# Side-chain replacements in a nanobody against ketosteroid isomerase

The target was a ketosteroid isomerase from Bacteroidota.

Target sequence: MENQIHNLIKKAYLAFNSRDISTALSTFHENVEWPKAFEGGYVNGHKEIREYWTRQWTEINAIVEPISIIEISKQKYEVKLHQLVKDLQGEILFDGIIKHIFTVKDNLLSRMDIELD

Starting nanobody, numbered sequentially like the target: QVQLQESGGGLVQAGGSLRLSCTTSGFTSSPKAVSWFRQAPGEEREFVGAISVITHNADYADSVKGRFTISRDNAKNTFYLQMNSLKTEDTAVYYCAASDHPLLVRSAAEKAKYWGQGTQVTVSS

A model of the two together, with the target as the first chain:
Amino acid sequence: MENQIHNLIKKAYLAFNSRDISTALSTFHENVEWPKAFEGGYVNGHKEIREYWTRQWTEINAIVEPISIIEISKQKYEVKLHQLVKDLQGEILFDGIIKHIFTVKDNLLSRMDIELD
Amino acid sequence: QVQLQESGGGLVQAGGSLRLSCTTSGFTSSPKAVSWFRQAPGEEREFVGAISVITHNADYADSVKGRFTISRDNAKNTFYLQMNSLKTEDTAVYYCAASDHPLLVRSAAEKAKYWGQGTQVTVSS
Repeated sequence: MENQIHNLIKKAYLAFNSRDISTALSTFHENVEWPKAFEGGYVNGHKEIREYWTRQWTEINAIVEPISIIEISKQKYEVKLHQLVKDLQGEILFDGIIKHIFTVKDNLLSRMDIELD
Repeated sequence: QVQLQESGGGLVQAGGSLRLSCTTSGFTSSPKAVSWFRQAPGEEREFVGAISVITHNADYADSVKGRFTISRDNAKNTFYLQMNSLKTEDTAVYYCAASDHPLLVRSAAEKAKYWGQGTQVTVSS
């Protein structure tokens, strides 16, 4: 049975895939920690995420499709997903299954960590 | 078969510089990302930095930011770790590791499939 956090996560992915930064950020805690998957390190907060995603999209197009969402412990959710990354000419740079681990605080997404299978 | 070989380690005075090399061979195509780790005696292996061959972005541990730089020589299938302003706490065995994905995520770098044998770097005061 899906719950409020499952729907929050789905909303974040749909917003990211449509480049709707404002909607995606509405699912994030103001102090969210987000990894820069293709630069390394983390960004913190809504302003830094907007800057990072805007910059990233000048180089690549990424689509993330959740396959499963599981609460693995209190305030932590594991998302298995398919990630497809292309350059601006349409060449595939990455096409694979990865995991996102979301930490929740105040019913908002407060941290994401990337893991491989 | 895939092989990685580090070279360029040695003894250097604090404040000095060294350049380490990681020569890759046996890949069907080049690796998608290369990372550097180090391990001092009695300590856990520590992430130093990584570079994506696809995006050319690099990430570094805070302890080495601004002092270390990762680069690639495409013609030689060789990756470099340029270490400047060396400190005694940089003394360690340095390892390169290679991945078949371009993600610059430290948890993924730690799970890299291919690892070199390591090269000793000793920084004297």

All structures and binding effects, however plausible, were predicted rather than measured.

## CDR3 and the neighbouring Asp59

The first mutant was D59Q+L104Q. The binder's Asp59 had rested against target Gly40, while its Leu104 lay along Phe38, Glu39 and Gly40 and shared a backbone hydrogen bond with Ala37. Computed binding went down, and the starting design remained the incumbent. No reliable complex emerged, and the two effects could not be separated.

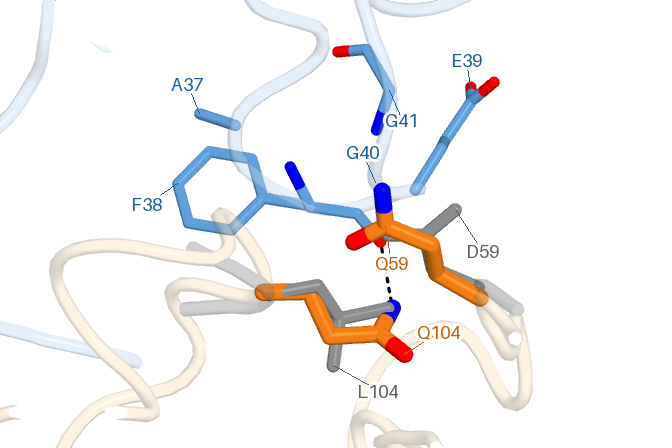
D59Q+L104Q beside target Ala37 to Gly41, with old side chains gray, new ones orange and target residues blue. Here and below, any dashes link polar atoms that lie close in one sampled model; the text goes by what most predictions agree on, which may be fewer bonds.

D59T+L104Y put a small polar residue and an aromatic one at the same positions, facing target Ala37 to Gly40. Predicted affinity was lower than the incumbent's. The binder's placement was uncertain, and either replacement could have been responsible.

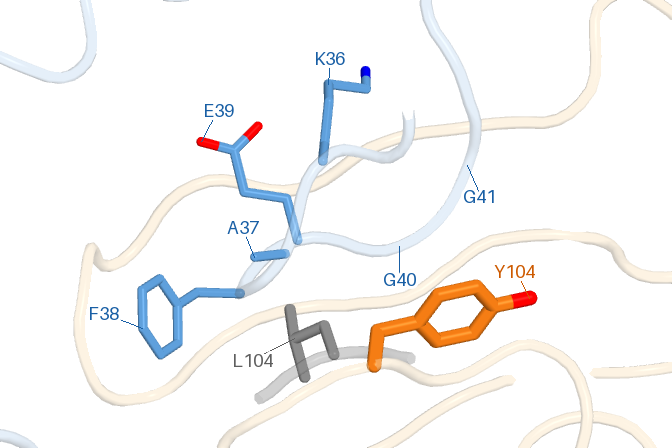
L104Y beside target Lys36 to Gly41.

H101A removed the binder ring that touched target Phe94 and Leu116. It was predicted to be harmful. There was no dependable structure to inspect, but alanine was probably too short to reach those hydrophobic side chains.

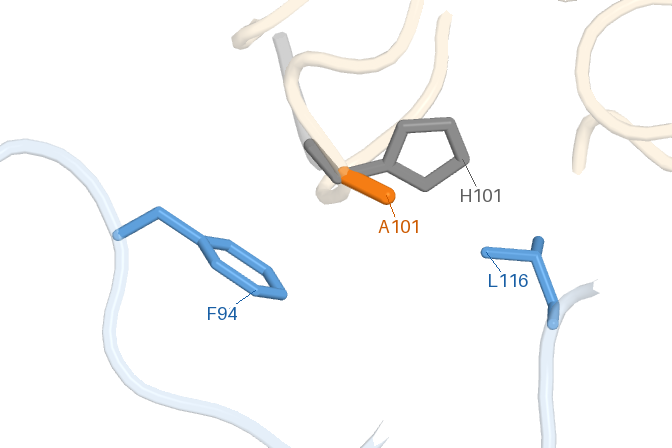
H101A with target Phe94 and Leu116.

L104Y+K111V changed both the binder's leucine along target Ala37 to Gly40 and its Lys111, which had no consistent partner. Computed binding fell, and the geometry was unresolved. Tyr104 had now appeared in two weaker mutants, which cast suspicion on it without isolating it.

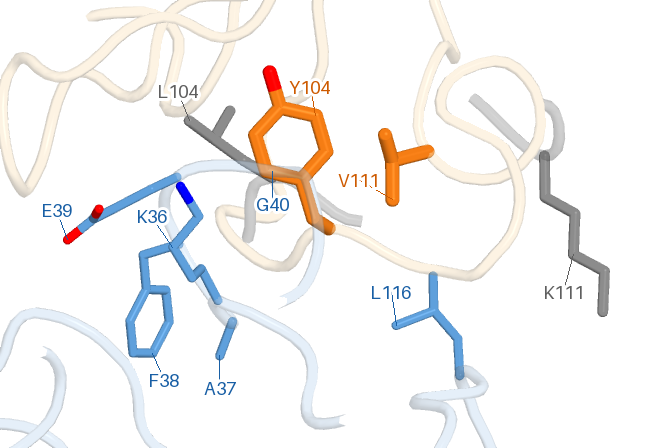
L104Y+K111V with target Lys36 to Gly40 and Leu116.

P102Q replaced the binder proline lying against target Phe38 and Phe94. Predicted affinity was lower, and the new contacts could not be assigned. A flexible, polar glutamine may have sacrificed both a nonpolar surface and proline's restraint on the loop.

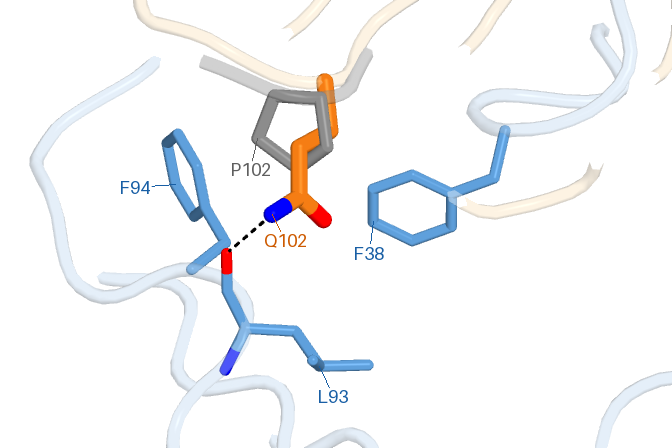
P102Q with target Phe38, Leu93 and Phe94.

V105W+K111W introduced two tryptophans into the binder, where Val105 had touched target Ile114 and Lys111 had made no lasting contact. The pair was predicted to diminish binding. Crowding was one possibility, but no trustworthy arrangement was available to confirm it.

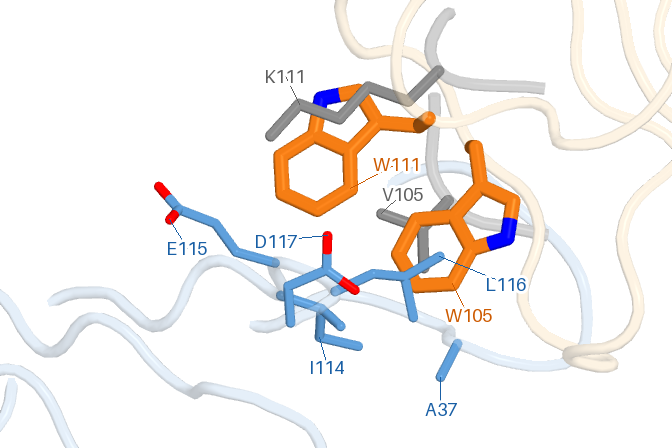
V105W+K111W with target Ala37 and Ile114 to Asp117.

L104N changed only the binder leucine that ran along target Ala37 to Gly40. Computed binding went down sharply, leaving the starting design still the incumbent. The complex was poorly defined. Asparagine is close to leucine in size and could in principle keep the backbone hydrogen bond, so the loss suggested that leucine's nonpolar side chain mattered.

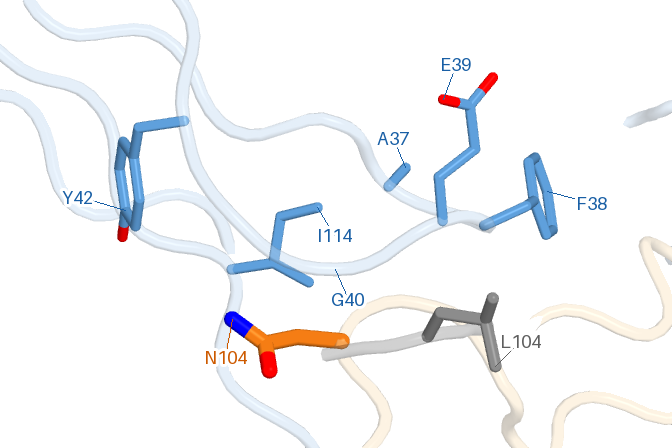
L104N with target Ala37 to Gly40, Tyr42 and Ile114.

## CDR3 and the surface from target Phe38 to Leu116

L103F enlarged a binder residue whose only partner had been target Phe38. Predicted affinity was much higher, and this mutant became the incumbent. Phe103 kept Phe38 and also reached target Ala37, Gln83, Phe94 and Leu116. Its broad, flat ring probably filled a largely hydrophobic space that leucine had left partly empty.

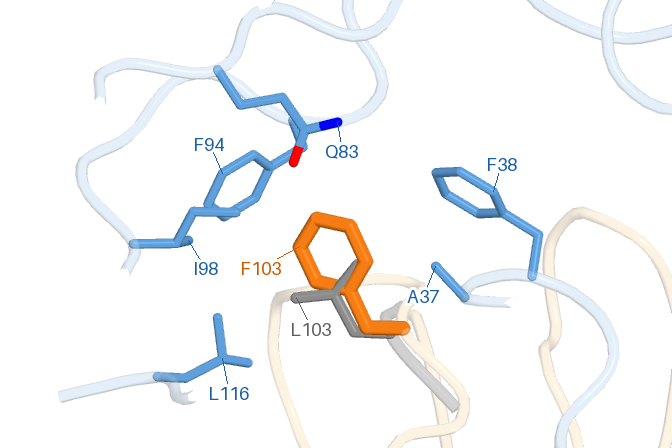
L103F among target Ala37, Phe38, Gln83, Phe94, Ile98 and Leu116.

On that background, H101F+K111P altered the binder histidine touching target Phe94 and Leu116, along with the lysine that lacked a steady partner. The combination was predicted to be very harmful and was dropped. No credible binding geometry was found. Proline might have distorted CDR3, but the loss of histidine could equally have been the cause.

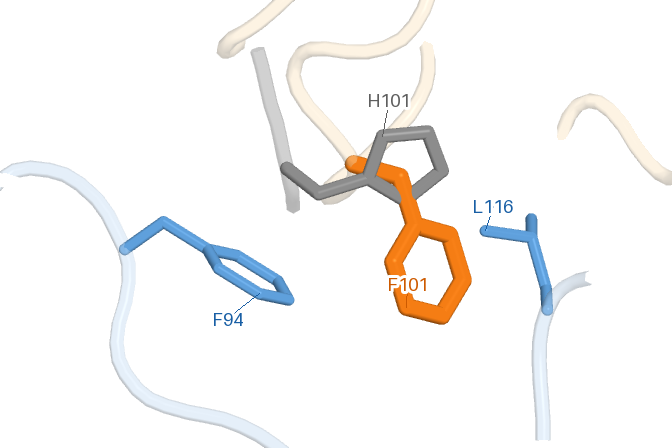
H101F with target Phe94 and Leu116.

A108F placed a ring where the binder's small Ala108 had met target Leu116. Computed binding went up, and the incumbent now carried L103F+A108F. Phe108 extended across target Ile114, Glu115 and Leu116, plausibly burying more of that strand.

Other contacts shifted too. In CDR2, Ser52 gained target Phe38, Ile54 gained Ile60, and Thr55 moved its hydrogen bond from the Phe38 backbone to Glu59. In CDR3, His101 lost target Phe94 and Phe103 lost Leu116, so the benefit may have involved a resettling of the whole binder.

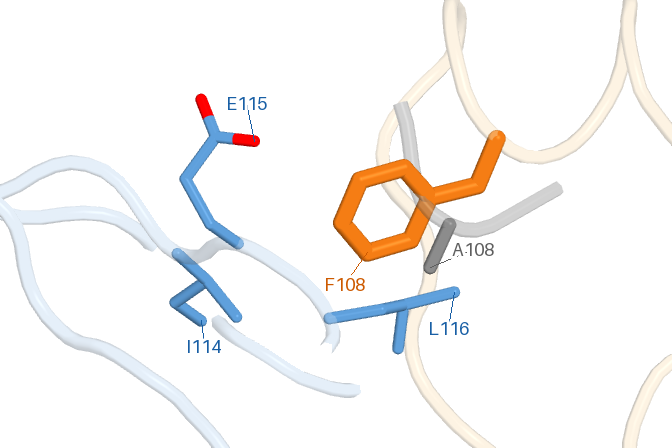
A108F with target Ile114, Glu115 and Leu116.

F103V shrank the binder residue that by then touched target Ala37, Phe38, Phe94, Ile98 and Ile114. Predicted affinity was far lower than the incumbent's. Valine reached only Phe38 and Ile114, and a restored contact between binder His101 and target Phe94 did not compensate. With both leucine and valine inferior to phenylalanine, this site appeared to reward the reach of an aromatic ring.

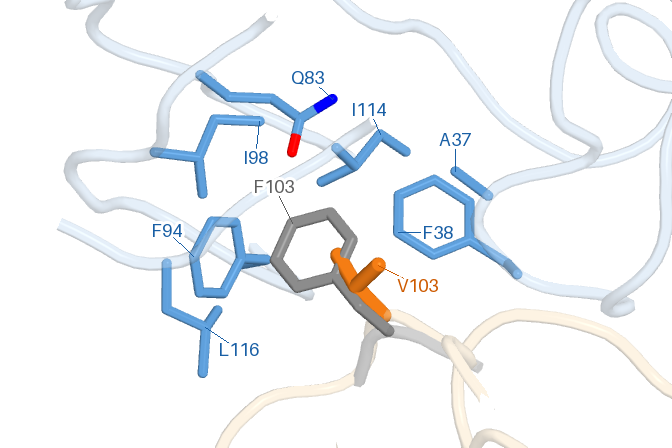
F103V among target Ala37, Phe38, Phe94, Ile98 and Ile114.

## CDR2 and His101

I54L changed the branching of a binder side chain nestled against target Phe38, Ile60 and Leu93. It was predicted to diminish binding, so isoleucine stayed. Leucine kept Phe38 and Leu93 but lost Ile60, and the hydrogen bond from binder Thr55 returned from target Glu59 to the Phe38 backbone. Since the two isomers are similarly hydrophobic, shape was the likely difference.

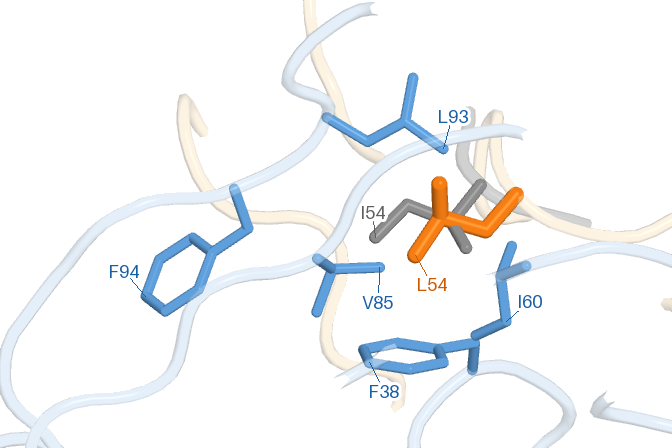
I54L with target Phe38, Ile60, Val85, Leu93 and Phe94.

H101Y put a larger ring at a binder position that, in the incumbent, touched only target Leu116. Computed binding went down. Tyrosine added target Phe94 and Ile98, binder Val105 met Ile114, and binder Thr55 and Asn57 formed hydrogen bonds to the Phe38 backbone. However, binder Ser52 lost Phe38, and Ile54 lost both Phe38 and Ile60. The local gains may have come at the expense of CDR2 packing.

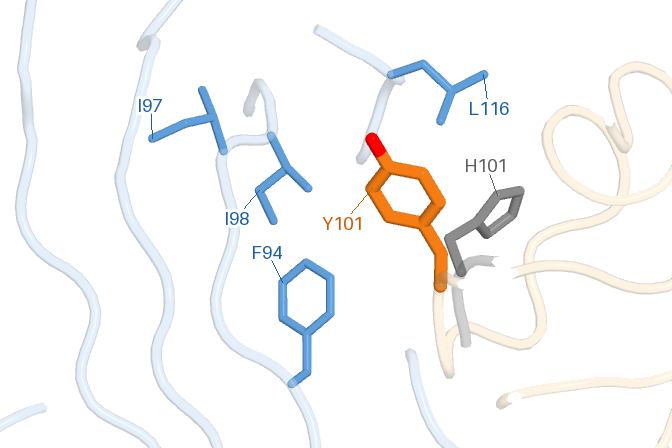
H101Y with target Phe94, Ile97, Ile98 and Leu116.

N57K introduced a positive charge where binder Asn57 had touched and hydrogen-bonded to target Glu39. It was predicted to be harmless but no improvement, and the incumbent was kept. Lysine still lay against Glu39, without the hydrogen bond, and came close to target Arg55, whose like charge may have offset any attraction. Binder Thr55 again traded Glu59 for the Phe38 backbone, suggesting that its choice of partner mattered little.

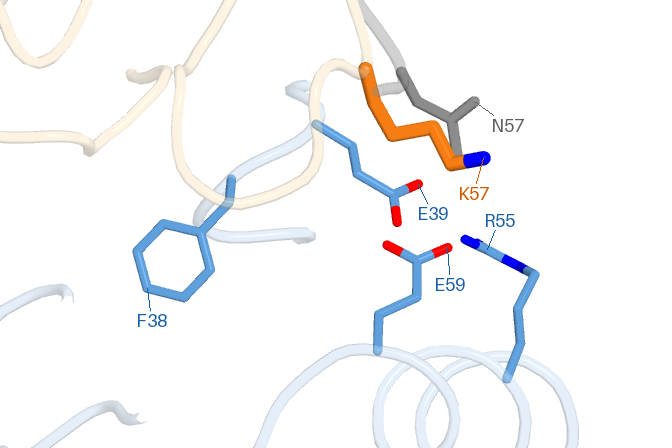
N57K with target Phe38, Glu39, Arg55 and Glu59.

H101F, now on its own, replaced the binder histidine beside target Leu116 with a wholly nonpolar ring. Predicted affinity was much lower, and histidine was retained. Phe101 touched Phe94 as well as Leu116, binder Val105 gained Ile114, and binder Lys32 and Thr55 bonded to the backbones of target Leu93 and Phe38, respectively. As with tyrosine, Ser52 and Ile54 lost Phe38, and Ile54 lost Ile60. Both larger rings thus seemed to unsettle CDR2, although the contacts did not explain why phenylalanine cost more.

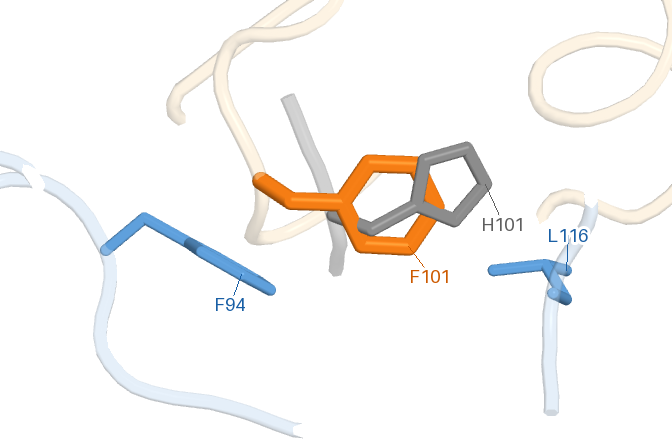
H101F beside target Phe94 and Leu116.

## The flanks at target Glu59 and Glu115

T55S+F108Y removed a methyl group in CDR2 and added a hydroxyl in CDR3. Binder Thr55 had touched target Phe38 and hydrogen-bonded to Glu59, while Phe108 had covered target Ile114, Glu115 and Leu116. The pair was predicted to boost binding and became the incumbent.

Ser55 kept Phe38 but lost the Glu59 bond, and Tyr108 kept Glu115 and Leu116 but left Ile114. Meanwhile, binder Val105 took up Ile114 and Phe103 regained Leu116. A closer fit of CDR3 may have accounted for the gain, but neither replacement could be credited alone.

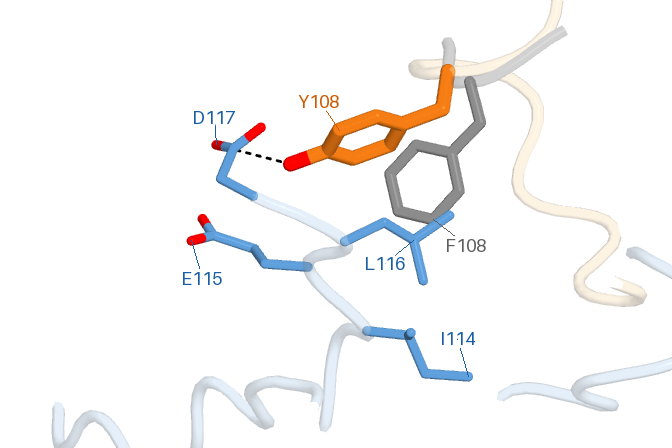
F108Y with target Ile114 to Asp117.

## The whole interface

The best design overall was T55S+L103F+A108Y relative to the start, with far higher predicted affinity and a confidently modelled interface.

Final sequence: QVQLQESGGGLVQAGGSLRLSCTTSGFTSSPKAVSWFRQAPGEEREFVGAISVISHNADYADSVKGRFTISRDNAKNTFYLQMNSLKTEDTAVYYCAASDHPFLVRSYAEKAKYWGQGTQVTVSS

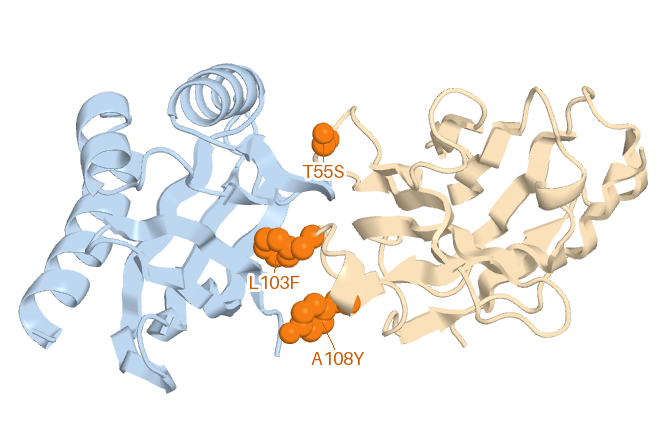
The final complex, with the target pale blue, the binder pale orange and the side chains changed by T55S+L103F+A108Y as orange spheres.

The predictions favored a binder that covered the target's hydrophobic surface around Phe38, Phe94, Ile98, Ile114 and Leu116. The clearest preference was for phenylalanine at binder position 103, supported by an aromatic ring at 108 against target Glu115 and Leu116. Around these, they favored histidine at 101, proline at 102 and leucine at 104, whose backbone bonded to target Ala37. In CDR2, isoleucine at 54 best spanned target Phe38, Ile60 and Leu93, while serine at 55 was tested only alongside Tyr108.

The changes to avoid, by the same predictions, were a smaller aliphatic residue at 103, a polar amide at 102 or 104, leucine at 54, and either alanine or a larger ring at 101. Paired tryptophans at 105 and 111 were also disfavored, and lysine at 57, near target Arg55, offered nothing. Added bulk was predicted to help where it reached more hydrophobic surface while leaving both loops seated on the target.